The target is a bacterial DUF177 domain-containing protein.

Target sequence: MSLSIREFVVTPGHRFPVDVRLAPPTELFADVDWTVDSIDITGEAFAQLSTLYLEVDVHADLTQRCRRCLSTVAVAVDICEPFEITILPNSDFVDILPTVLQMIQAVREPHVLCSRSCQGLCSTCGINLNENPTHVCQDTDSSRHTLRDFLS

Starting minibinder sequence: GKVLEDADGKVTVLELTKDKLVLEVDVDPNMKALKPARLPTKDGGKLIARIFKQPEGKSLLAQVRFDDDKDGAIAKAPIKDGKAEVTFDLAELQ

All structures and binding outcomes described here are computed predictions, not measurements.

The first design combines L61I and F66Y. Binder Leu61, on a strand, packs against target Arg65 and Leu70, while Phe66 has no stable contact. Once these substitutions are introduced, the predicted interaction strengthens, and the design becomes the running best. Ile61 keeps only the Arg65 contact, Tyr66 stays off the target, and the binder shifts, losing contacts with target His145 and Leu147. These losses do not explain the gain.

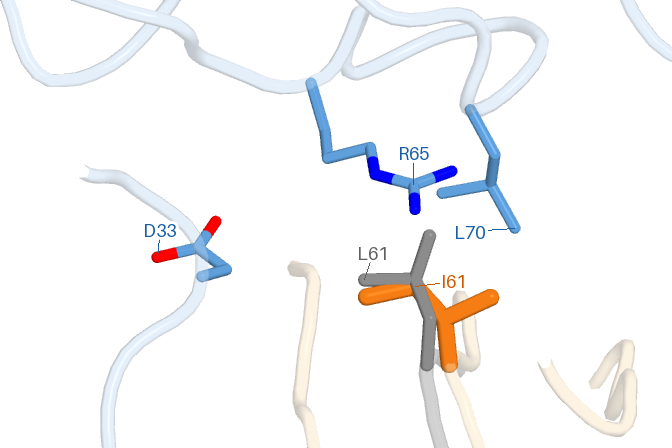
L61I near target Asp33, Arg65 and Leu70, with the old side chain gray, the new one orange and target residues blue. The close-ups each come from a single predicted structure, whose polar contacts are dashed; the discussion ignores those that don't recur across predictions.

F52L and K70W alter binder Phe52, which lies against target Leu70 and Leu121, and Lys70, a loop residue touching target Arg68. On a quick computational pass, the pair seems to hurt binding relative to the running best. Trp70 still meets Arg68, but the smaller Leu52 no longer reaches Leu121. Either substitution could be responsible.

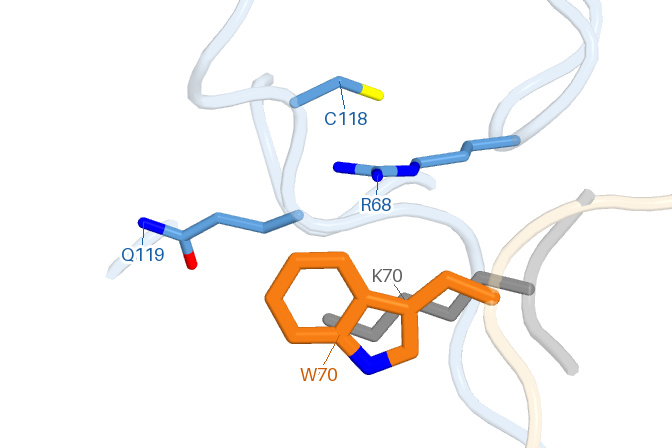
K70W beside target Arg68, Cys118 and Gln119.

R65Y replaces the binder's own Arg65, a strand residue hydrogen-bonded to target Ser123. Modeling suggests that the binder loses much of its affinity. Tyr65 only grazes Ser123, and the binder moves, giving up contacts with target Phe29 and Leu121. A rigid ring probably cannot reproduce arginine's flexible reach and hydrogen bonding.

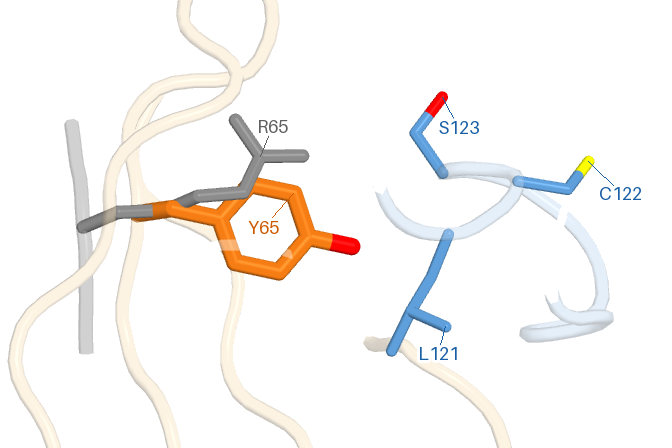
R65Y with target Leu121, Cys122 and Ser123.

The next design carries Q54W and K76W. Binder Gln54 hydrogen-bonds to target Arg65; Lys76 bonds to the backbone of target Phe29 and Val32 and rests against Ala30 and Val32. Following these substitutions, the complex shows severely impaired predicted binding. In a shifted pose, Trp54 makes only glancing contact, while Trp76 spreads across target Ala30 to Asp33 and bonds to the Ala30 backbone. The broader packing apparently does not replace the original hydrogen bonds.

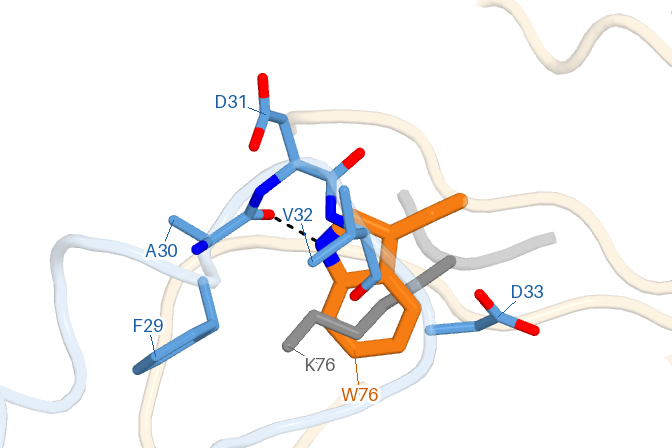
K76W along target Phe29 to Asp33.

D71E and K76Y change that lysine together with binder Asp71, a loop residue that touches target Arg67 and forms a salt bridge with Arg68. Bearing both, the binder is expected to bind far less strongly. Glu71 preserves the salt bridge, and Tyr76 packs on target Ala30 to Val32 without the backbone bonds. Losing lysine's amine may be costly, although the longer acid could also contribute.

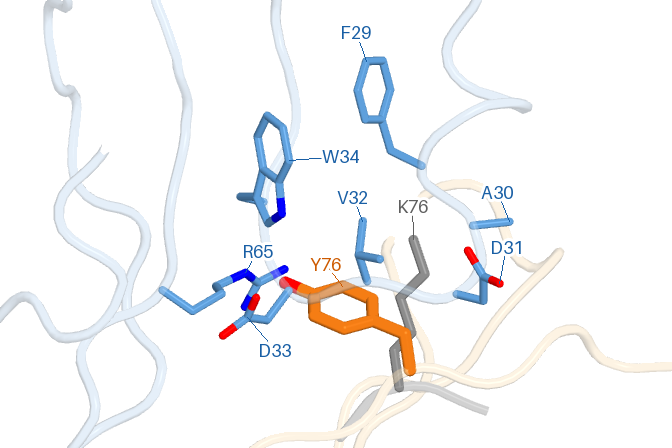
K76Y near target Phe29 to Trp34 and Arg65.

I74D places an acid at binder Ile74, a strand residue nestled among target Asp33, Arg65, Arg67 and Leu70. For predicted binding, it is very harmful, and no reliable arrangement of the complex emerges. Despite the nearby arginines, the site probably needs a nonpolar group: aspartate is costly to bury and may repel Asp33.

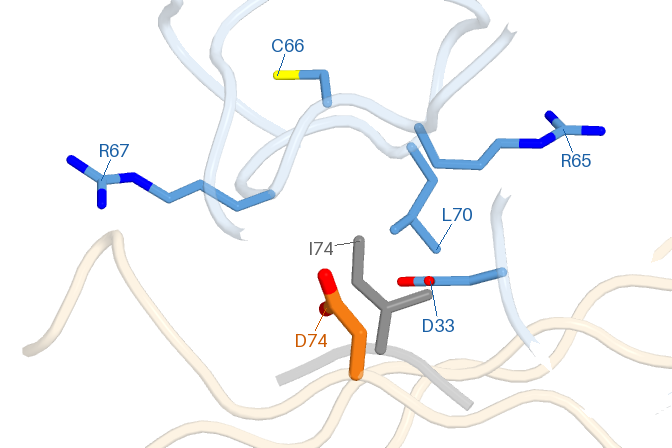
I74D among target Asp33, Arg65, Cys66, Arg67 and Leu70.

R38A and G72E replace binder Arg38, which hydrogen-bonds to the target Ser123 backbone, and Gly72, whose backbone bonds twice to target Arg67. Once both are introduced, the predicted interaction weakens sharply, leaving the binder's placement uncertain. Alanine cannot make arginine's side-chain bond, and glutamate may crowd a close backbone approach, but the two effects cannot be separated.

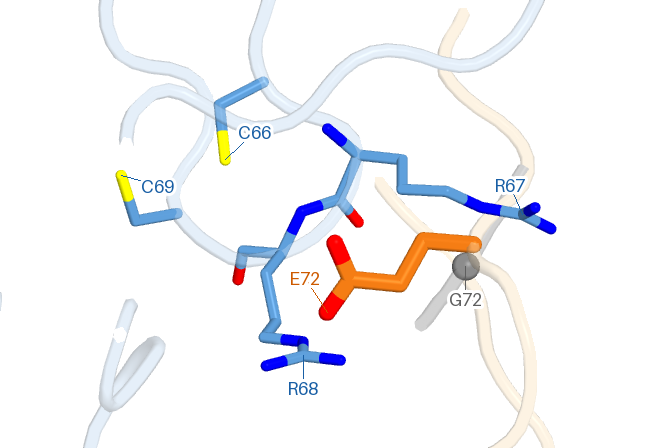
G72E, laid onto the earlier design's pose, beside target Cys66 to Cys69.

A62L enlarges binder Ala62, a strand residue that just brushes target Leu70. A quick pass through the model suggests that it hurts binding. Leu62 finds no lasting contact; the binder shifts, with Pro40 reaching target Phe150 and Arg38 losing its bond to Ser123. The added bulk may act indirectly, by disturbing the binder's own packing.

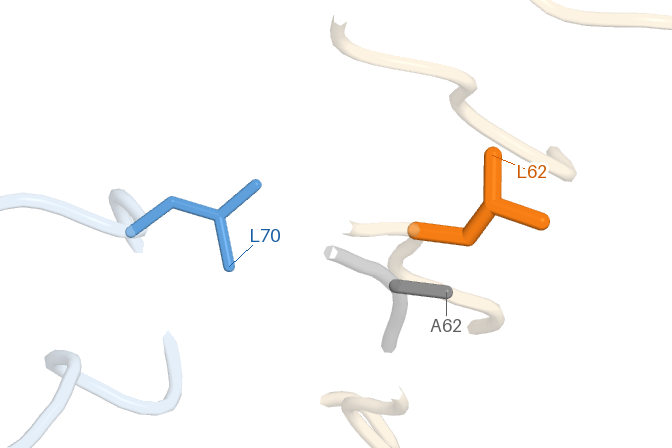
A62L near target Leu70.

D71N removes the charge from binder Asp71, the salt-bridge partner of target Arg68. Modeling suggests that the binder gains affinity, and this design becomes the running best. Asn71 still packs against Arg67 and Arg68 and now hydrogen-bonds to the latter, while binder Arg65 gains a bond to the target Leu121 backbone. A similarly sized neutral amide may suit the site because it keeps a polar contact while being easier to remove from water.

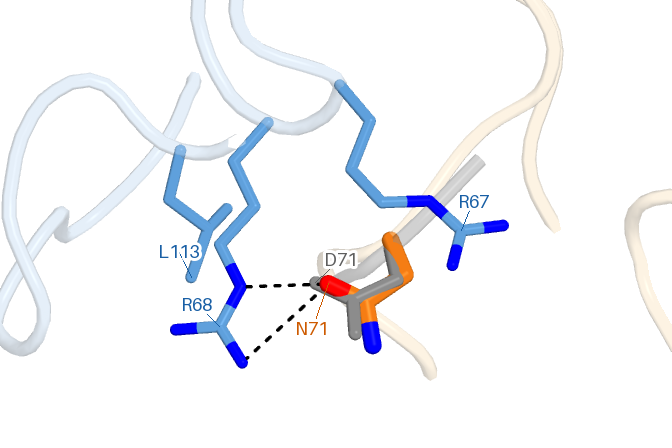
D71N with target Arg67, Arg68 and Leu113.

K70Q and G72E alter the same binder loop, where Lys70 touches target Arg68 and hydrogen-bonds to Gln119, and Gly72 pairs with Arg67. Following these substitutions, predicted binding is greatly impaired, and the model cannot place the binder with confidence. Both designs containing Glu72 behave this way, which implicates the loss of glycine, although it is never tested alone.

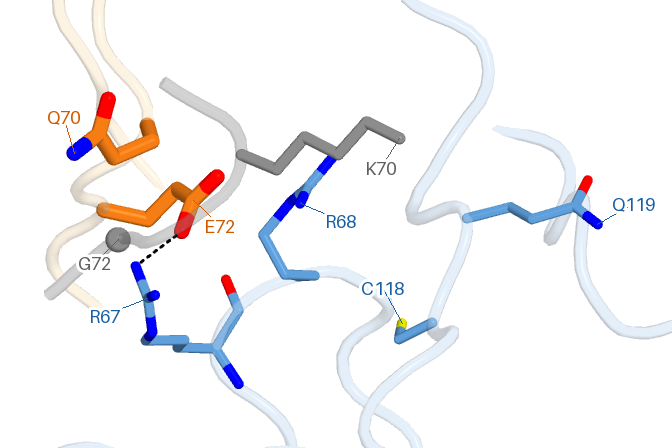
K70Q and G72E near target Arg67, Arg68, Cys118 and Gln119.

K70R and I74A keep a positive charge beside target Gln119 and shorten the isoleucine lying among target Asp33, Arg65, Arg67 and Leu70. Bearing this pair, the binder is predicted to bind much less strongly. It docks differently, with Arg70 disengaged and Ala74 touching Leu70 and pairing its backbone with Arg67. As with I74D, losing the isoleucine's nonpolar bulk is a plausible cause.

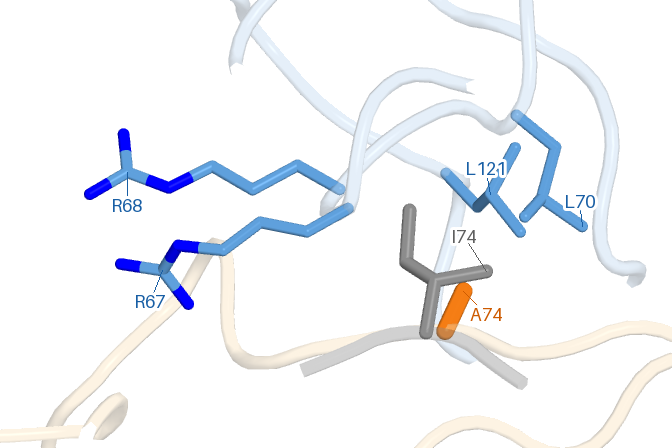
I74A, with the old binder laid onto the new pose, near target Arg67, Arg68, Leu70 and Leu121.

N71Q adds one methylene to binder Asn71, which hydrogen-bonds to target Arg68. For modeled binding, the substitution is strongly harmful. Gln71 retains the packing but not the bond, and contacts with target Gln119, Leu121 and Ser123 disappear, although binder Glu92 gains a salt bridge with Arg67. Side-chain length therefore appears critical here.

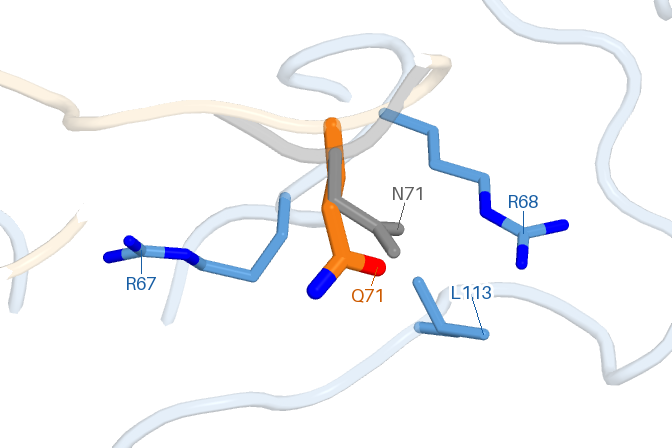
N71Q beside target Arg67, Arg68 and Leu113.

R65M and N71E replace binder Arg65, bonded to the target Leu121 backbone, and Asn71, bonded to Arg68. Once they are introduced, the predicted interaction weakens greatly. Met65 leaves the target and the pose shifts, even though Glu71 forms a salt bridge with Arg68. Both may contribute, since methionine lacks arginine's hydrogen-bond donors and glutamate shares glutamine's extra length.

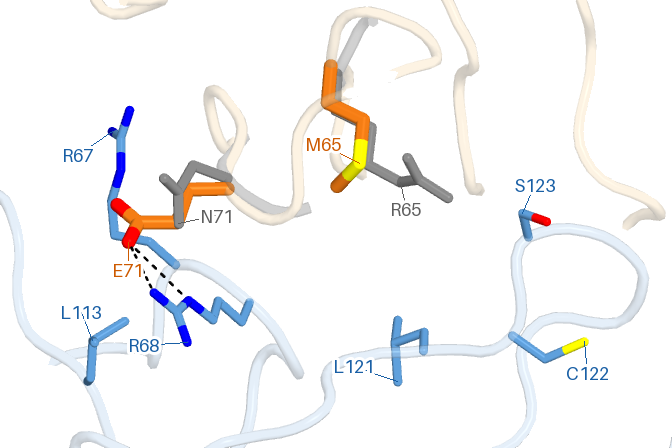
N71E and R65M with target Arg67, Arg68, Leu113 and Leu121 to Ser123.

R38I and I61Y change two binder strand residues: Arg38, bonded to the target Ser123 backbone, and Ile61, resting on target Arg65. At first pass, the computed binding seems to suffer. Ile38 packs on target Arg144 and Thr146 and pairs its backbone with His145 and Leu147, while Tyr61 keeps the Arg65 contact. Binder Arg50 and Phe52 lose their hold on target Gly126 and Leu121, respectively, which may outweigh the additions.

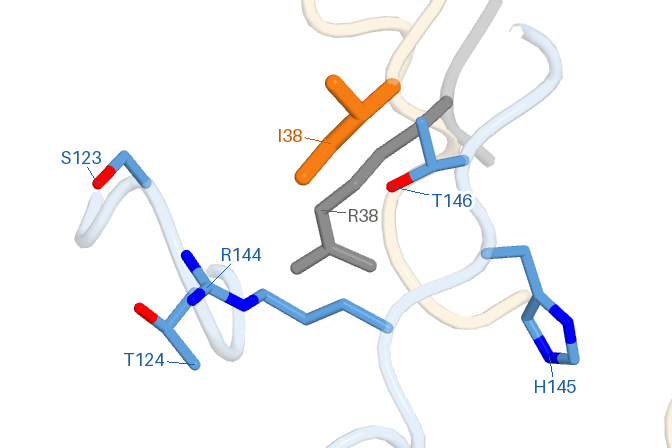
R38I near target Ser123, Thr124 and Arg144 to Thr146.

R50L and F52L are neighbors on one binder strand. Arg50 touches target Leu121 and bonds to the Gly126 backbone, and Phe52 covers Leu70 and Leu121. Modeling suggests that the binder roughly retains its affinity, and the running best stands. Leu50 keeps only Leu121, and Leu52 only Leu70. The Gly126 bond thus looks dispensable, perhaps because both target leucines still have nonpolar partners.

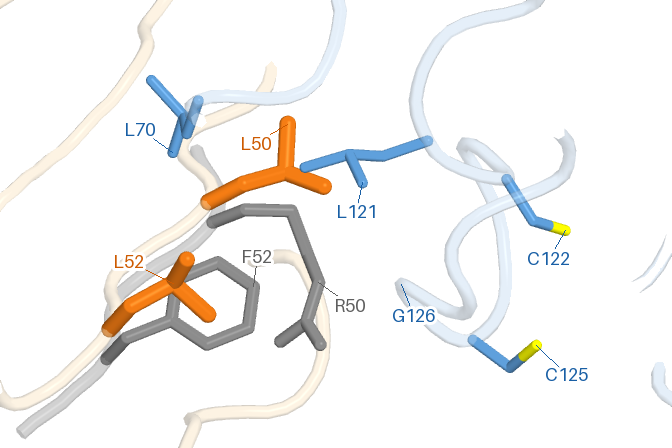
R50L and F52L with target Leu70, Leu121, Cys122, Cys125 and Gly126.

N71F and I74V replace binder Asn71, at target Arg68, and trim Ile74, whose neighbors include target Arg65. Following these substitutions, the modeled complex shows markedly impaired binding. Phe71 touches Arg67 and His111 but leaves Arg68, and Val74 no longer reaches Arg65. Both losses fit the earlier preferences for a short polar residue at 71 and a full-sized isoleucine at 74.

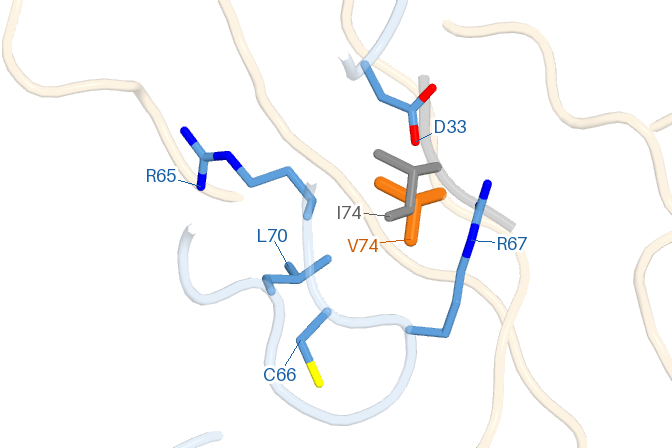
I74V among target Asp33, Arg65, Cys66, Arg67 and Leu70.

K46L and R50H change binder Lys46, which has no persistent target contact, and Arg50, which meets target Leu121 and Gly126. Bearing both, the binder is predicted to bind more strongly, and the design becomes the running best. Leu46 remains off the target, and His50 keeps only Leu121. Elsewhere, binder Leu4 gains packing on target Arg148 and Asp149, and Glu5 pairs its backbone with Arg148. These additions may underlie the gain, though neither substitution can be credited alone.

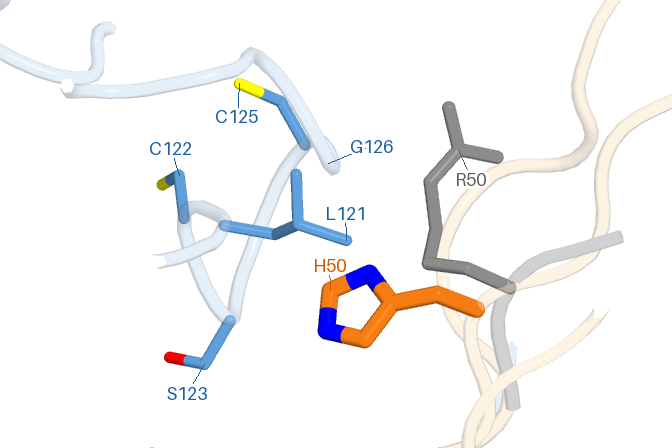
R50H near target Leu121, Cys122, Ser123, Cys125 and Gly126.

R38D and H50R alter binder Arg38, which now touches target Ser142 and pairs its backbone with His145 and Leu147, and restore arginine in place of His50, against Leu121. For predicted binding, the pair is very harmful, and no dependable pose is found. Because earlier designs tolerate Arg50, the charge reversal at 38 is the likelier cause.

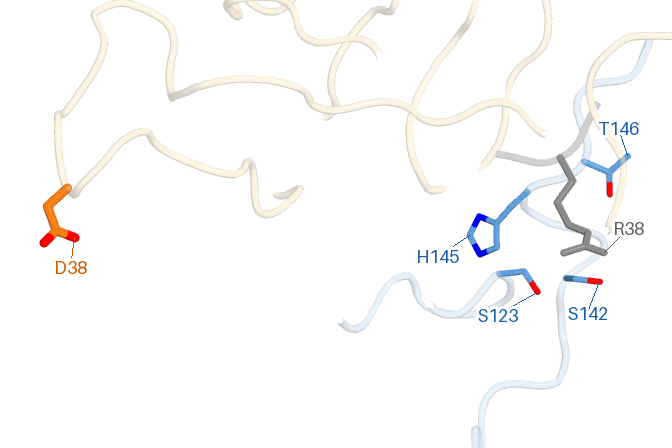
R38D, laid onto the earlier design's pose, near target Ser123, Ser142, His145 and Thr146.

The best design overall carries L61I, F66Y, D71N, K46L and R50H. Its interface is modeled with confidence, and its predicted binding is far better than that of the starting design.

Final sequence: GKVLEDADGKVTVLELTKDKLVLEVDVDPNMKALKPARLPTKDGGLLIAHIFKQPEGKSLIAQVRYDDDKNGAIAKAPIKDGKAEVTFDLAELQ

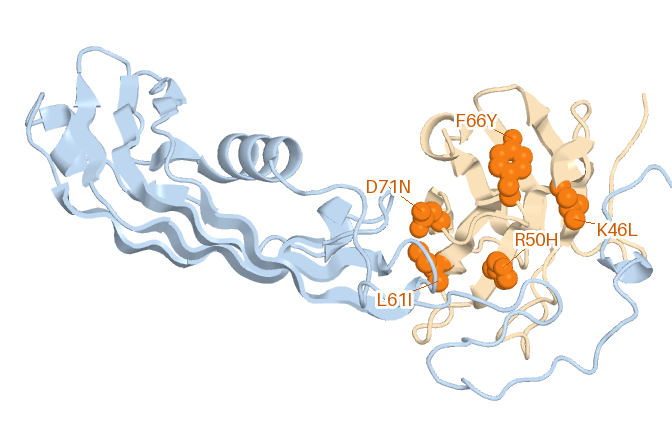
The final complex, with the target pale blue, the binder pale orange and side chains that differ from the start as orange spheres.

The predictions favor a binder that grips target Arg65 to Leu70 with closely fitted side chains: isoleucine at binder position 74, a short neutral amide at 71 and probably glycine at 72. Binder Gln63, never varied, adds bonds to the target Arg67 and Arg68 backbone. On either side, long hydrogen-bond donors appear preferred, with binder Lys76 reaching target Phe29 and Val32, Lys70 reaching Gln119, and Arg65 reaching Leu121.

Target Leu70 and Leu121 call for packing partners, supplied by binder Phe52 and His50, although two leucines are tolerated. The target's C-terminal segment, Arg144 to Phe150, is held through backbone pairing with binder Glu5, Ala7 and Arg38, and through nonpolar packing around Leu147.

The predictions argue against an acid at binder position 74, a longer side chain at 71, leucine at 62 and tyrosine at 65. On the weaker evidence of paired substitutions, they also disfavor aromatics at 76, smaller residues at 74, glutamate at 72 and replacement of Arg38.